User: A lysine sits on a short strand near the end of my target, a winged helix-turn-helix domain-containing protein from Acinetobacter. How does this antibody Fv engage it and the surrounding surface?

Target: MRKITECFDQMLSVLIFITFNSRAVNRYDITEKVLDKEIRTAQRYLRDLEELGFIQSKRRKGYNTTIFYEPTDKAKELFKVAL

Starting Fv: VH: QVQLVQSGAEVKKPGSSVKVSCKASGGNFKYSVTSWVRQAPGQGLEWMGWIIPAVNLENYAQKFQGRVIITADESSNTAYMELNSLKSEDTAVYYCAKGYFLVDSDSPHGSFLVLEIWGQGTMVTVSS VL: DIVLTQTPLSLPVSLGDQASISCRSSQSLLHSNGDNYLHWYLQKPGQSPKLLIYKASNRASGVPDRFSGSGSGTDFTLKISRVEAEDLGVYFCSQNLRNSRLTFGAGTKLELK

Structure prediction before any mutation:
Amino acid sequence: MRKITECFDQMLSVLIFITFNSRAVNRYDITEKVLDKEIRTAQRYLRDLEELGFIQSKRRKGYNTTIFYEPTDKAKELFKVAL
Amino acid sequence: QVQLVQSGAEVKKPGSSVKVSCKASGGNFKYSVTSWVRQAPGQGLEWMGWIIPAVNLENYAQKFQGRVIITADESSNTAYMELNSLKSEDTAVYYCAKGYFLVDSDSPHGSFLVLEIWGQGTMVTVSS
Amino acid sequence: DIVLTQTPLSLPVSLGDQASISCRSSQSLLHSNGDNYLHWYLQKPGQSPKLLIYKASNRASGVPDRFSGSGSGTDFTLKISRVEAEDLGVYFCSQNLRNSRLTFGAGTKLELK
Repeated sequence: MRKITECFDQMLSVLIFITFNSRAVNRYDITEKVLDKEIRTAQRYLRDLEELGFIQSKRRKGYNTTIFYEPTDKAKELFKVAL
Repeated sequence: QVQLVQSGAEVKKPGSSVKVSCKASGGNFKYSVTSWVRQAPGQGLEWMGWIIPAVNLENYAQKFQGRVIITADESSNTAYMELNSLKSEDTAVYYCAKGYFLVDSDSPHGSFLVLEIWGQGTMVTVSS
Repeated sequence: DIVLTQTPLSLPVSLGDQASISCRSSQSLLHSNGDNYLHWYLQKPGQSPKLLIYKASNRASGVPDRFSGSGSGTDFTLKISRVEAEDLGVYFCSQNLRNSRLTFGAGTKLELK
């Protein structure tokens, strides 16, 4: 089991990745770049972040394809970028 | 501009509790980090904890664990800090501060919390 | 929790002096990404604290270049090359190697002789 502080830091890293990636991301992008093969954790964080209003899903043409996510403006209120 | 306005000064007896309010104007309260920091007279800053209303998550410094309760009311854009079992050494100015995570351009794992916007402070005096 | 020890606690200066303030951490603040998660805030008289330096050596937006930070691991220094009247106040180091726990040093009061 992970400590509560580890779960928060992981969720924050996922949100940062989604917020600052140049393109919309899917759960496989997260397992490749952030969560190292933890696909169920990635799916849970995506669901939770969308319910909280930090990200929103986007459907692509070809309805049965993988869901992609983009940040909302509310996500950007958590962050500023170091120059 | 974002402003944080705190409730007025309080005088309390030992053993009682105090609840300080912090109302945010401007910005997005739900998706922001609100921290509480105190400063005893002539002394340094002491971080007490923070809350992120959107994730319903609060975290406390070990020194205050069990005595402090940090809450938020999203409908009024107001955060609260309640400190219980007051002692004379709890006499201090209590600040709320709105923070953000400064993002490391190289890695999503390199962010850190910055306390950017601070309230005016609330003096709490504990005396018999 | 990580303890930060600042020296000196009071630093009397004349305008134009160089000033140097030390912060020592009970644990290394060096992250595996190579950055040190030690920050400096300035609290001017009658004002709330404001970020001055982040990650040991980076000046926050609008901070003059007379402010510089250095150090790594457990030992960090803030320098002011030429103290001006607006630099007076209390300087705090802060750490948040993990975002779920912040700590501050006790502060160093920069004041006129």

Reply: Both the structures and the binding changes are computed rather than measured, with each change reflecting how a structure prediction model rates that mutant's interface. H: and L: mark the heavy and light chains, numbered sequentially, and target residues have no prefix.

That lysine, K80, forms a salt bridge with H:E116 and lies against H:Y100 and H:L102. CDR-H3 pairs with its strand through the backbones of H:F101 and H:V103. CDR-H2 gathers around F8 and F54, while CDR-H1 reaches L52, K74 and E77.

User: If H:N28S/H:Y100L goes into the binder, is the complex more or less stable?

Reply: Less stable, by prediction. In the starting design, H:N28 rests against E77 and the H:Y100 ring against K80. Leucine may cover the lysine's long side chain less well than a flat ring, but the mutant cannot be placed reliably, and either substitution could be responsible. The starting design remains the current lead.

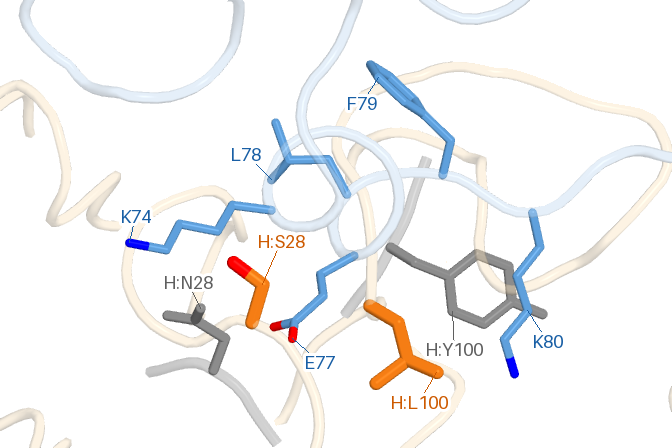
H:Y100L and H:N28S are overlaid on the earlier pose near E77 and K80, with old side chains gray, new ones orange and target residues blue. Here and below, any dashes link polar atoms that lie close in one sampled model; the discussion ignores those that don't recur across predictions.

User: Does H:Y31W/H:F101Y weaken the interaction?

Reply: Yes, it is predicted to weaken it. H:Y31 hydrogen-bonds to the L52 backbone and touches F54 and K74, while H:F101 nestles among F8, L12 and F79. The mutant's binding geometry is uncertain. Tryptophan removes a hydroxyl and tyrosine brings one into hydrophobic surroundings, and either could plausibly hurt.

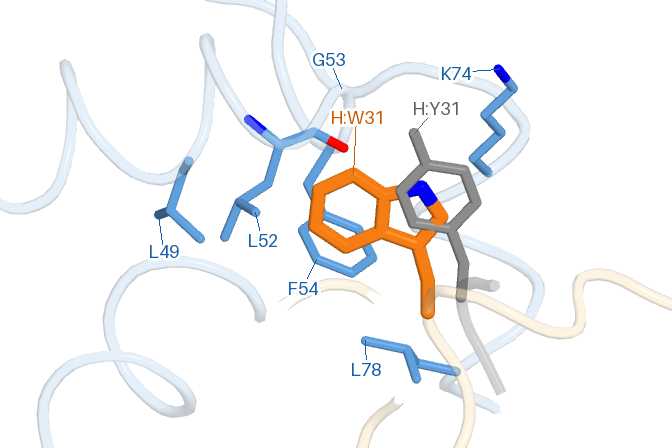
H:Y31W is superimposed on the earlier pose beside L52, F54 and K74.

User: Does H:A54W/H:L102Y make this a better binder?

Reply: No, a worse one in the model. Small H:A54 sits against F54, and H:L102 lies along K80, V81 and A82. Large aromatics may crowd these spots, although there is no trustworthy mutant pose to show whether either does.

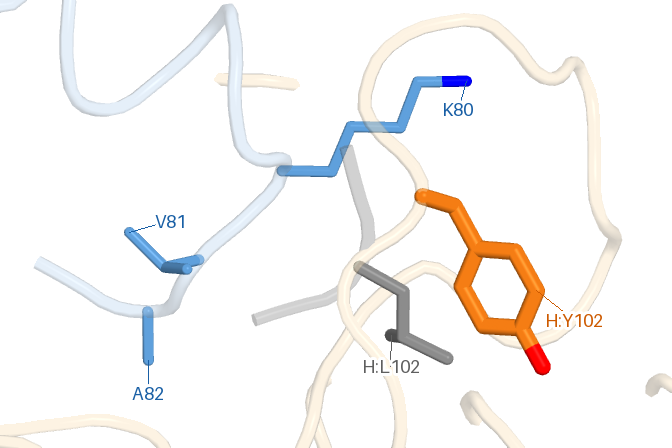
H:L102Y is shown with K80, V81 and A82.

User: With H:E116D, is the complex more or less stable?

Reply: It is predicted to be more stable. Glutamate and aspartate both form the salt bridge with K80, so the contacts alone do not explain the gain. Aspartate is one methylene shorter and may hold the charge in place with less flexibility to lose. This mutant becomes the current lead.

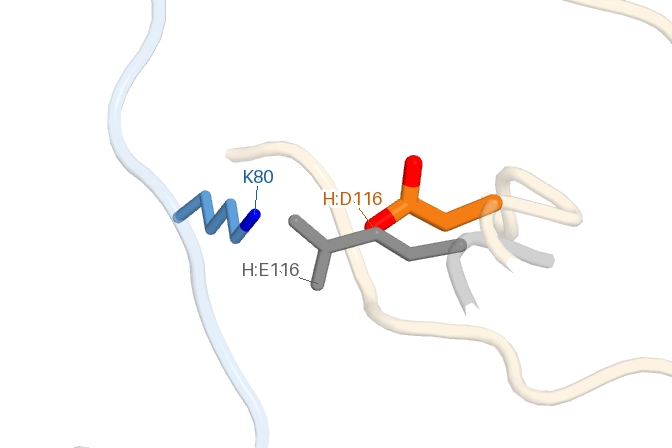
H:E116D is shown beside K80.

User: Does adding H:Y100F weaken the interaction?

Reply: Yes, the predicted interaction is much weaker. H:Y100 lies against K80 in the current lead, and removing just its hydroxyl leaves no dependable pose. A ring alone seems insufficient, but since no hydrogen bond from that hydroxyl to the target appears, the reason stays open.

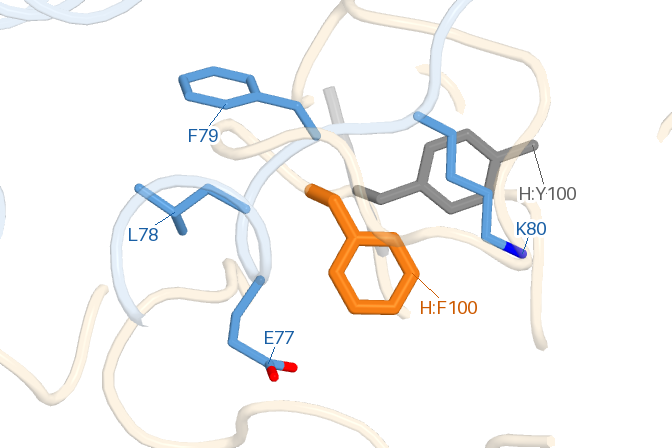
H:Y100F is laid onto the earlier pose near E77, L78, F79 and K80.

User: Does H:S105T/L:N99S improve the binder?

Reply: No, predicted binding is about the same. H:S105 only grazes L83, whereas threonine there meets F20. L:N99 brushes D9 and L12, whereas serine hydrogen-bonds to D9 through backbone and side chain. H:H109 also settles against S13, while L:S100 leaves T5. The new contacts bring no net benefit, and neither substitution is kept from this mutant.

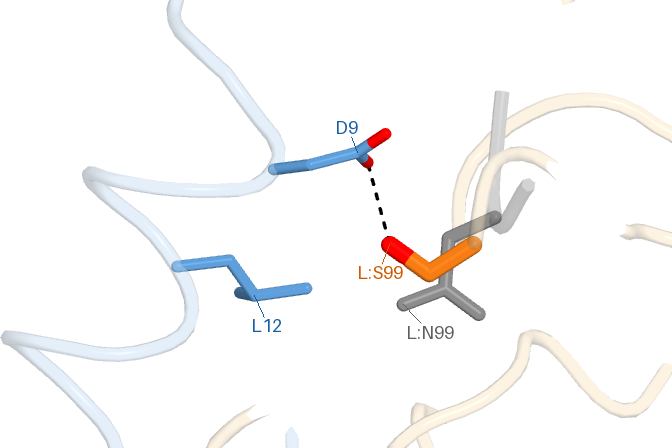
L:N99S is shown with D9 and L12.

User: Would H:D104S leave the complex more or less stable?

Reply: About equally stable, as modelled. The aspartate scarcely reaches A82, and serine finds no lasting partner, although H:F101 gains contact with L78. The charge at this position appears dispensable. The current lead still carries only H:E116D.

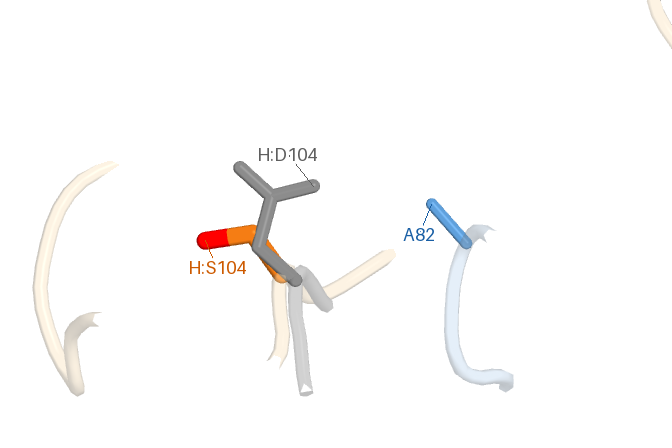
H:D104S is shown near A82.

User: Does H:D106G/L:N99S weaken the interaction?

Reply: No, the predicted interaction tightens greatly. In place of asparagine's glancing contacts, L:S99 lies against F8 and hydrogen-bonds to D9 through backbone and side chain. H:V55 also reaches F8 and L:R98 meets D9, while L:S100 loses T5.

Neither H:D106 nor its glycine replacement contacts the target steadily, so any effect there is probably indirect, through loop flexibility or the removed charge. Because L:N99S gives no gain alongside H:S105T, the credit belongs to this pair as a whole. Both substitutions join H:E116D in the current lead.

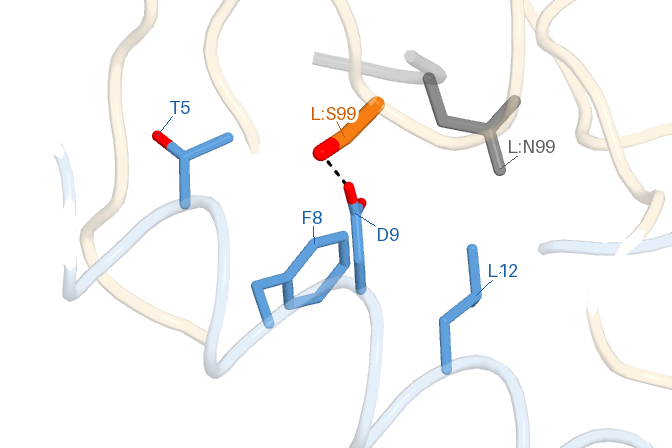
L:N99S is shown with T5, F8, D9 and L12.

User: Is the binder better with H:N59G/H:P108K?

Reply: No, it is predicted to be far worse. Glycine gives up the faint contact of H:N59 with T5. H:P108 fits against S13 and I16 and makes a backbone hydrogen bond to S13, but lysine merely skims I16. Neighbouring H:H109 loses its S13 hydrogen bond and its V34 contact, and H:V55 leaves F8. This suggests that part of CDR-H3 is unseated, though the substitutions are not separated here.

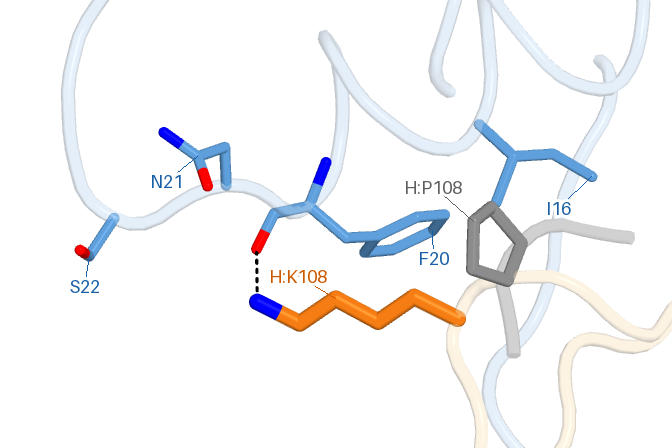
H:P108K is shown near I16, F20, N21 and S22, with the old binder laid onto the new pose.

User: If H:I52S/H:D104F goes in, is the complex more or less stable?

Reply: Much less stable, according to the prediction. In the current lead, H:I52 presses on F8 and H:D104 hardly meets A82; the mutant has no reliable placement. Serine may strip hydrophobic cover from F8, or phenylalanine may be too bulky at a position that accepts aspartate and serine.

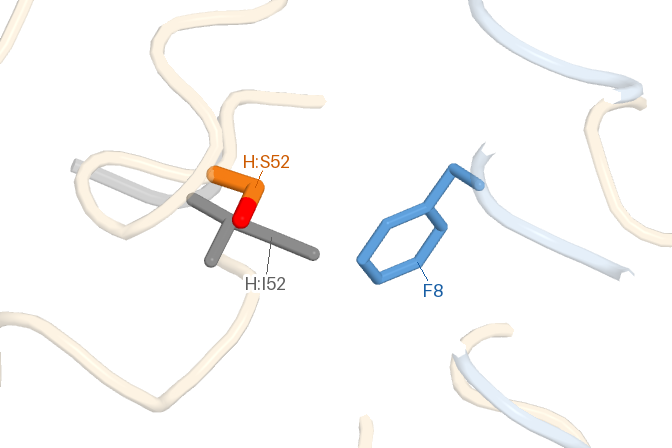
H:I52S is overlaid on the earlier pose beside F8.

User: Does H:P108A alone weaken the interaction?

Reply: Yes, it sharply weakens the computed interaction. Alanine keeps the backbone hydrogen bond and the packing at S13 but loses I16. Elsewhere, H:H109 parts from V34, H:V55 from F8 and L:R98 from D9. Proline's ring probably supplies both a fit against I16 and a restraint on the loop, which would also agree with the lysine-containing mutant.

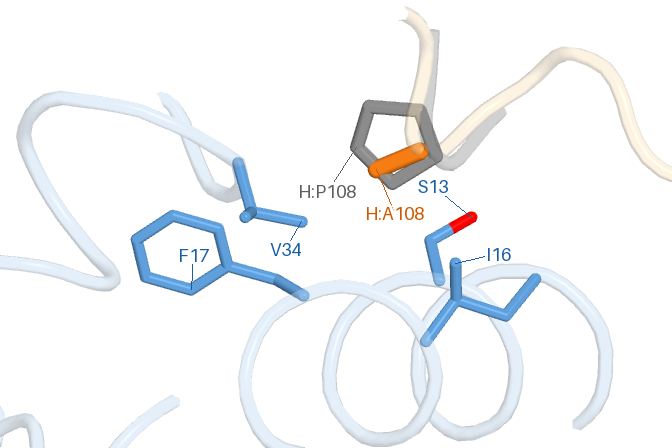
H:P108A is shown with S13, I16, F17 and V34.

User: Does H:N59Y make it a better binder?

Reply: No, a much worse one by prediction. Tyrosine makes real contact with T5, which asparagine only brushes, and H:I52 gains L78. However, H:Y31 loses its hydrogen bond to the L52 backbone, H:V55 loses F8 and L:R98 loses D9. Making room for the ring may shift the antibody enough to spoil contacts farther away.

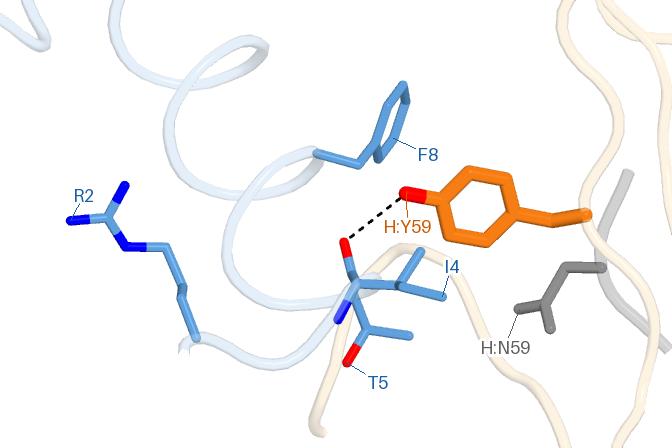
H:N59Y is shown with R2, I4, T5 and F8.

User: Is the complex more or less stable with H:S111F/L:S99V?

Reply: It is expected to be far less stable. H:S111 sits just within reach of L12 and I16, and L:S99 engages F8 and D9. The mutant's contacts are too uncertain to describe. Phenylalanine could collide with the helix, and valine lacks the hydroxyl for bonding to D9, so either or both may matter.

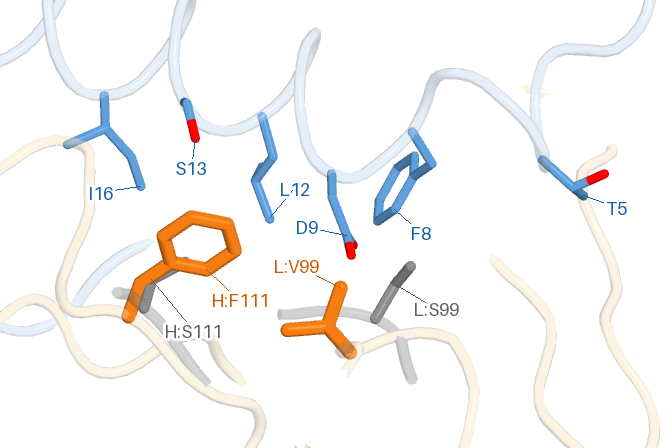
H:S111F and L:S99V are laid onto the earlier pose near F8, D9, L12 and I16.

User: Does H:L102T weaken the interaction?

Reply: Yes, the modelled interaction weakens greatly. Leucine spans K80, V81 and A82, and with threonine no convincing arrangement emerges. Threonine generally suits strands, but it is shorter and more polar, so it probably cannot replace leucine's packing.

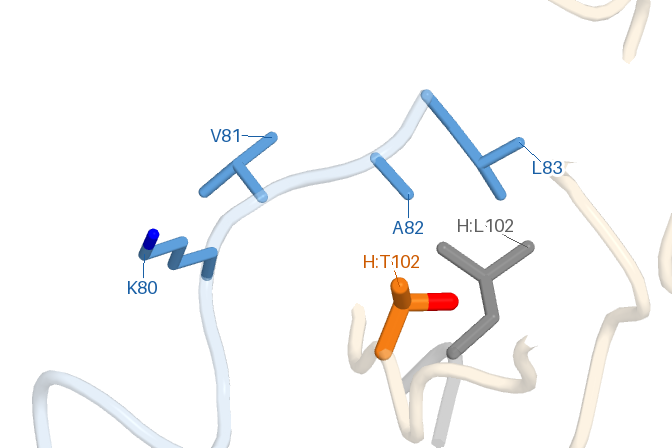
H:L102T is shown with K80, V81, A82 and L83.

User: Does H:L102P give a better binder?

Reply: No, the prediction is for a far worse one. The same leucine contacts are at stake, and again the mutant's position on the target is unresolved. Proline restricts the backbone between H:F101 and H:V103, so it may distort their pairing with the target strand as well as sacrifice leucine's reach.

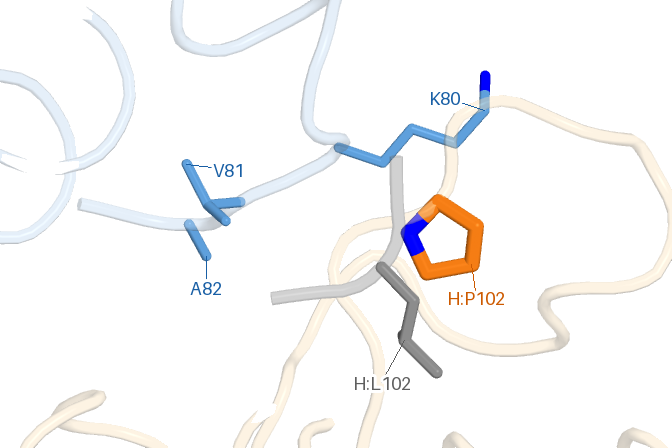
H:L102P is shown with K80, V81 and A82.

User: Which design comes out best overall?

Reply: The one carrying H:D106G/H:E116D/L:N99S. It is predicted to bind far better than the starting design, with moderate confidence in its modelled interface.

Final Fv: VH: QVQLVQSGAEVKKPGSSVKVSCKASGGNFKYSVTSWVRQAPGQGLEWMGWIIPAVNLENYAQKFQGRVIITADESSNTAYMELNSLKSEDTAVYYCAKGYFLVDSGSPHGSFLVLDIWGQGTMVTVSS VL: DIVLTQTPLSLPVSLGDQASISCRSSQSLLHSNGDNYLHWYLQKPGQSPKLLIYKASNRASGVPDRFSGSGSGTDFTLKISRVEAEDLGVYFCSQNLRSSRLTFGAGTKLELK

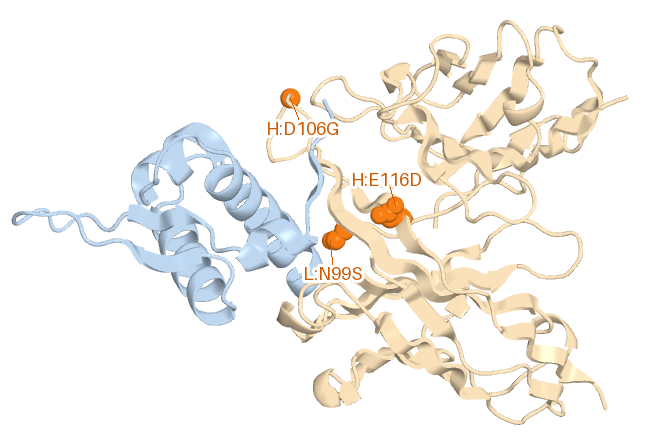
The whole final complex is shown with the target pale blue, the binder pale orange and the side chains that differ from the start as orange spheres.

User: What does this target want from a binder?

Reply: The predictions favor a CDR-H3 that pairs backbone to backbone with L78, K80 and A82 and presents hydrophobic side chains: H:F101 toward F8, L12 and F79, H:L102 along the strand, and H:V103 toward I16, F20 and F79. Around K80, they prefer tyrosine at H:100 and aspartate over glutamate at H:116.

Along the helix, they favor proline at H:108 against S13 and I16, with H:H109 hydrogen-bonding beside it. The best design surrounds F8 with aliphatic H:I52, H:V55 and H:L57, and keeps H:Y31 bonded to the L52 backbone. A small hydroxyl side chain at L:99, facing D9, is favored in combination with glycine at H:106.

The predictions argue against removing the H:Y100 hydroxyl, replacing H:P108, putting threonine or proline at H:102, or placing tyrosine at H:59. Mutants with new aromatics at H:54, H:102, H:104 or H:111 also fare worse, though each includes another substitution. An added contact appears worthwhile only if the rest of the interface stays seated.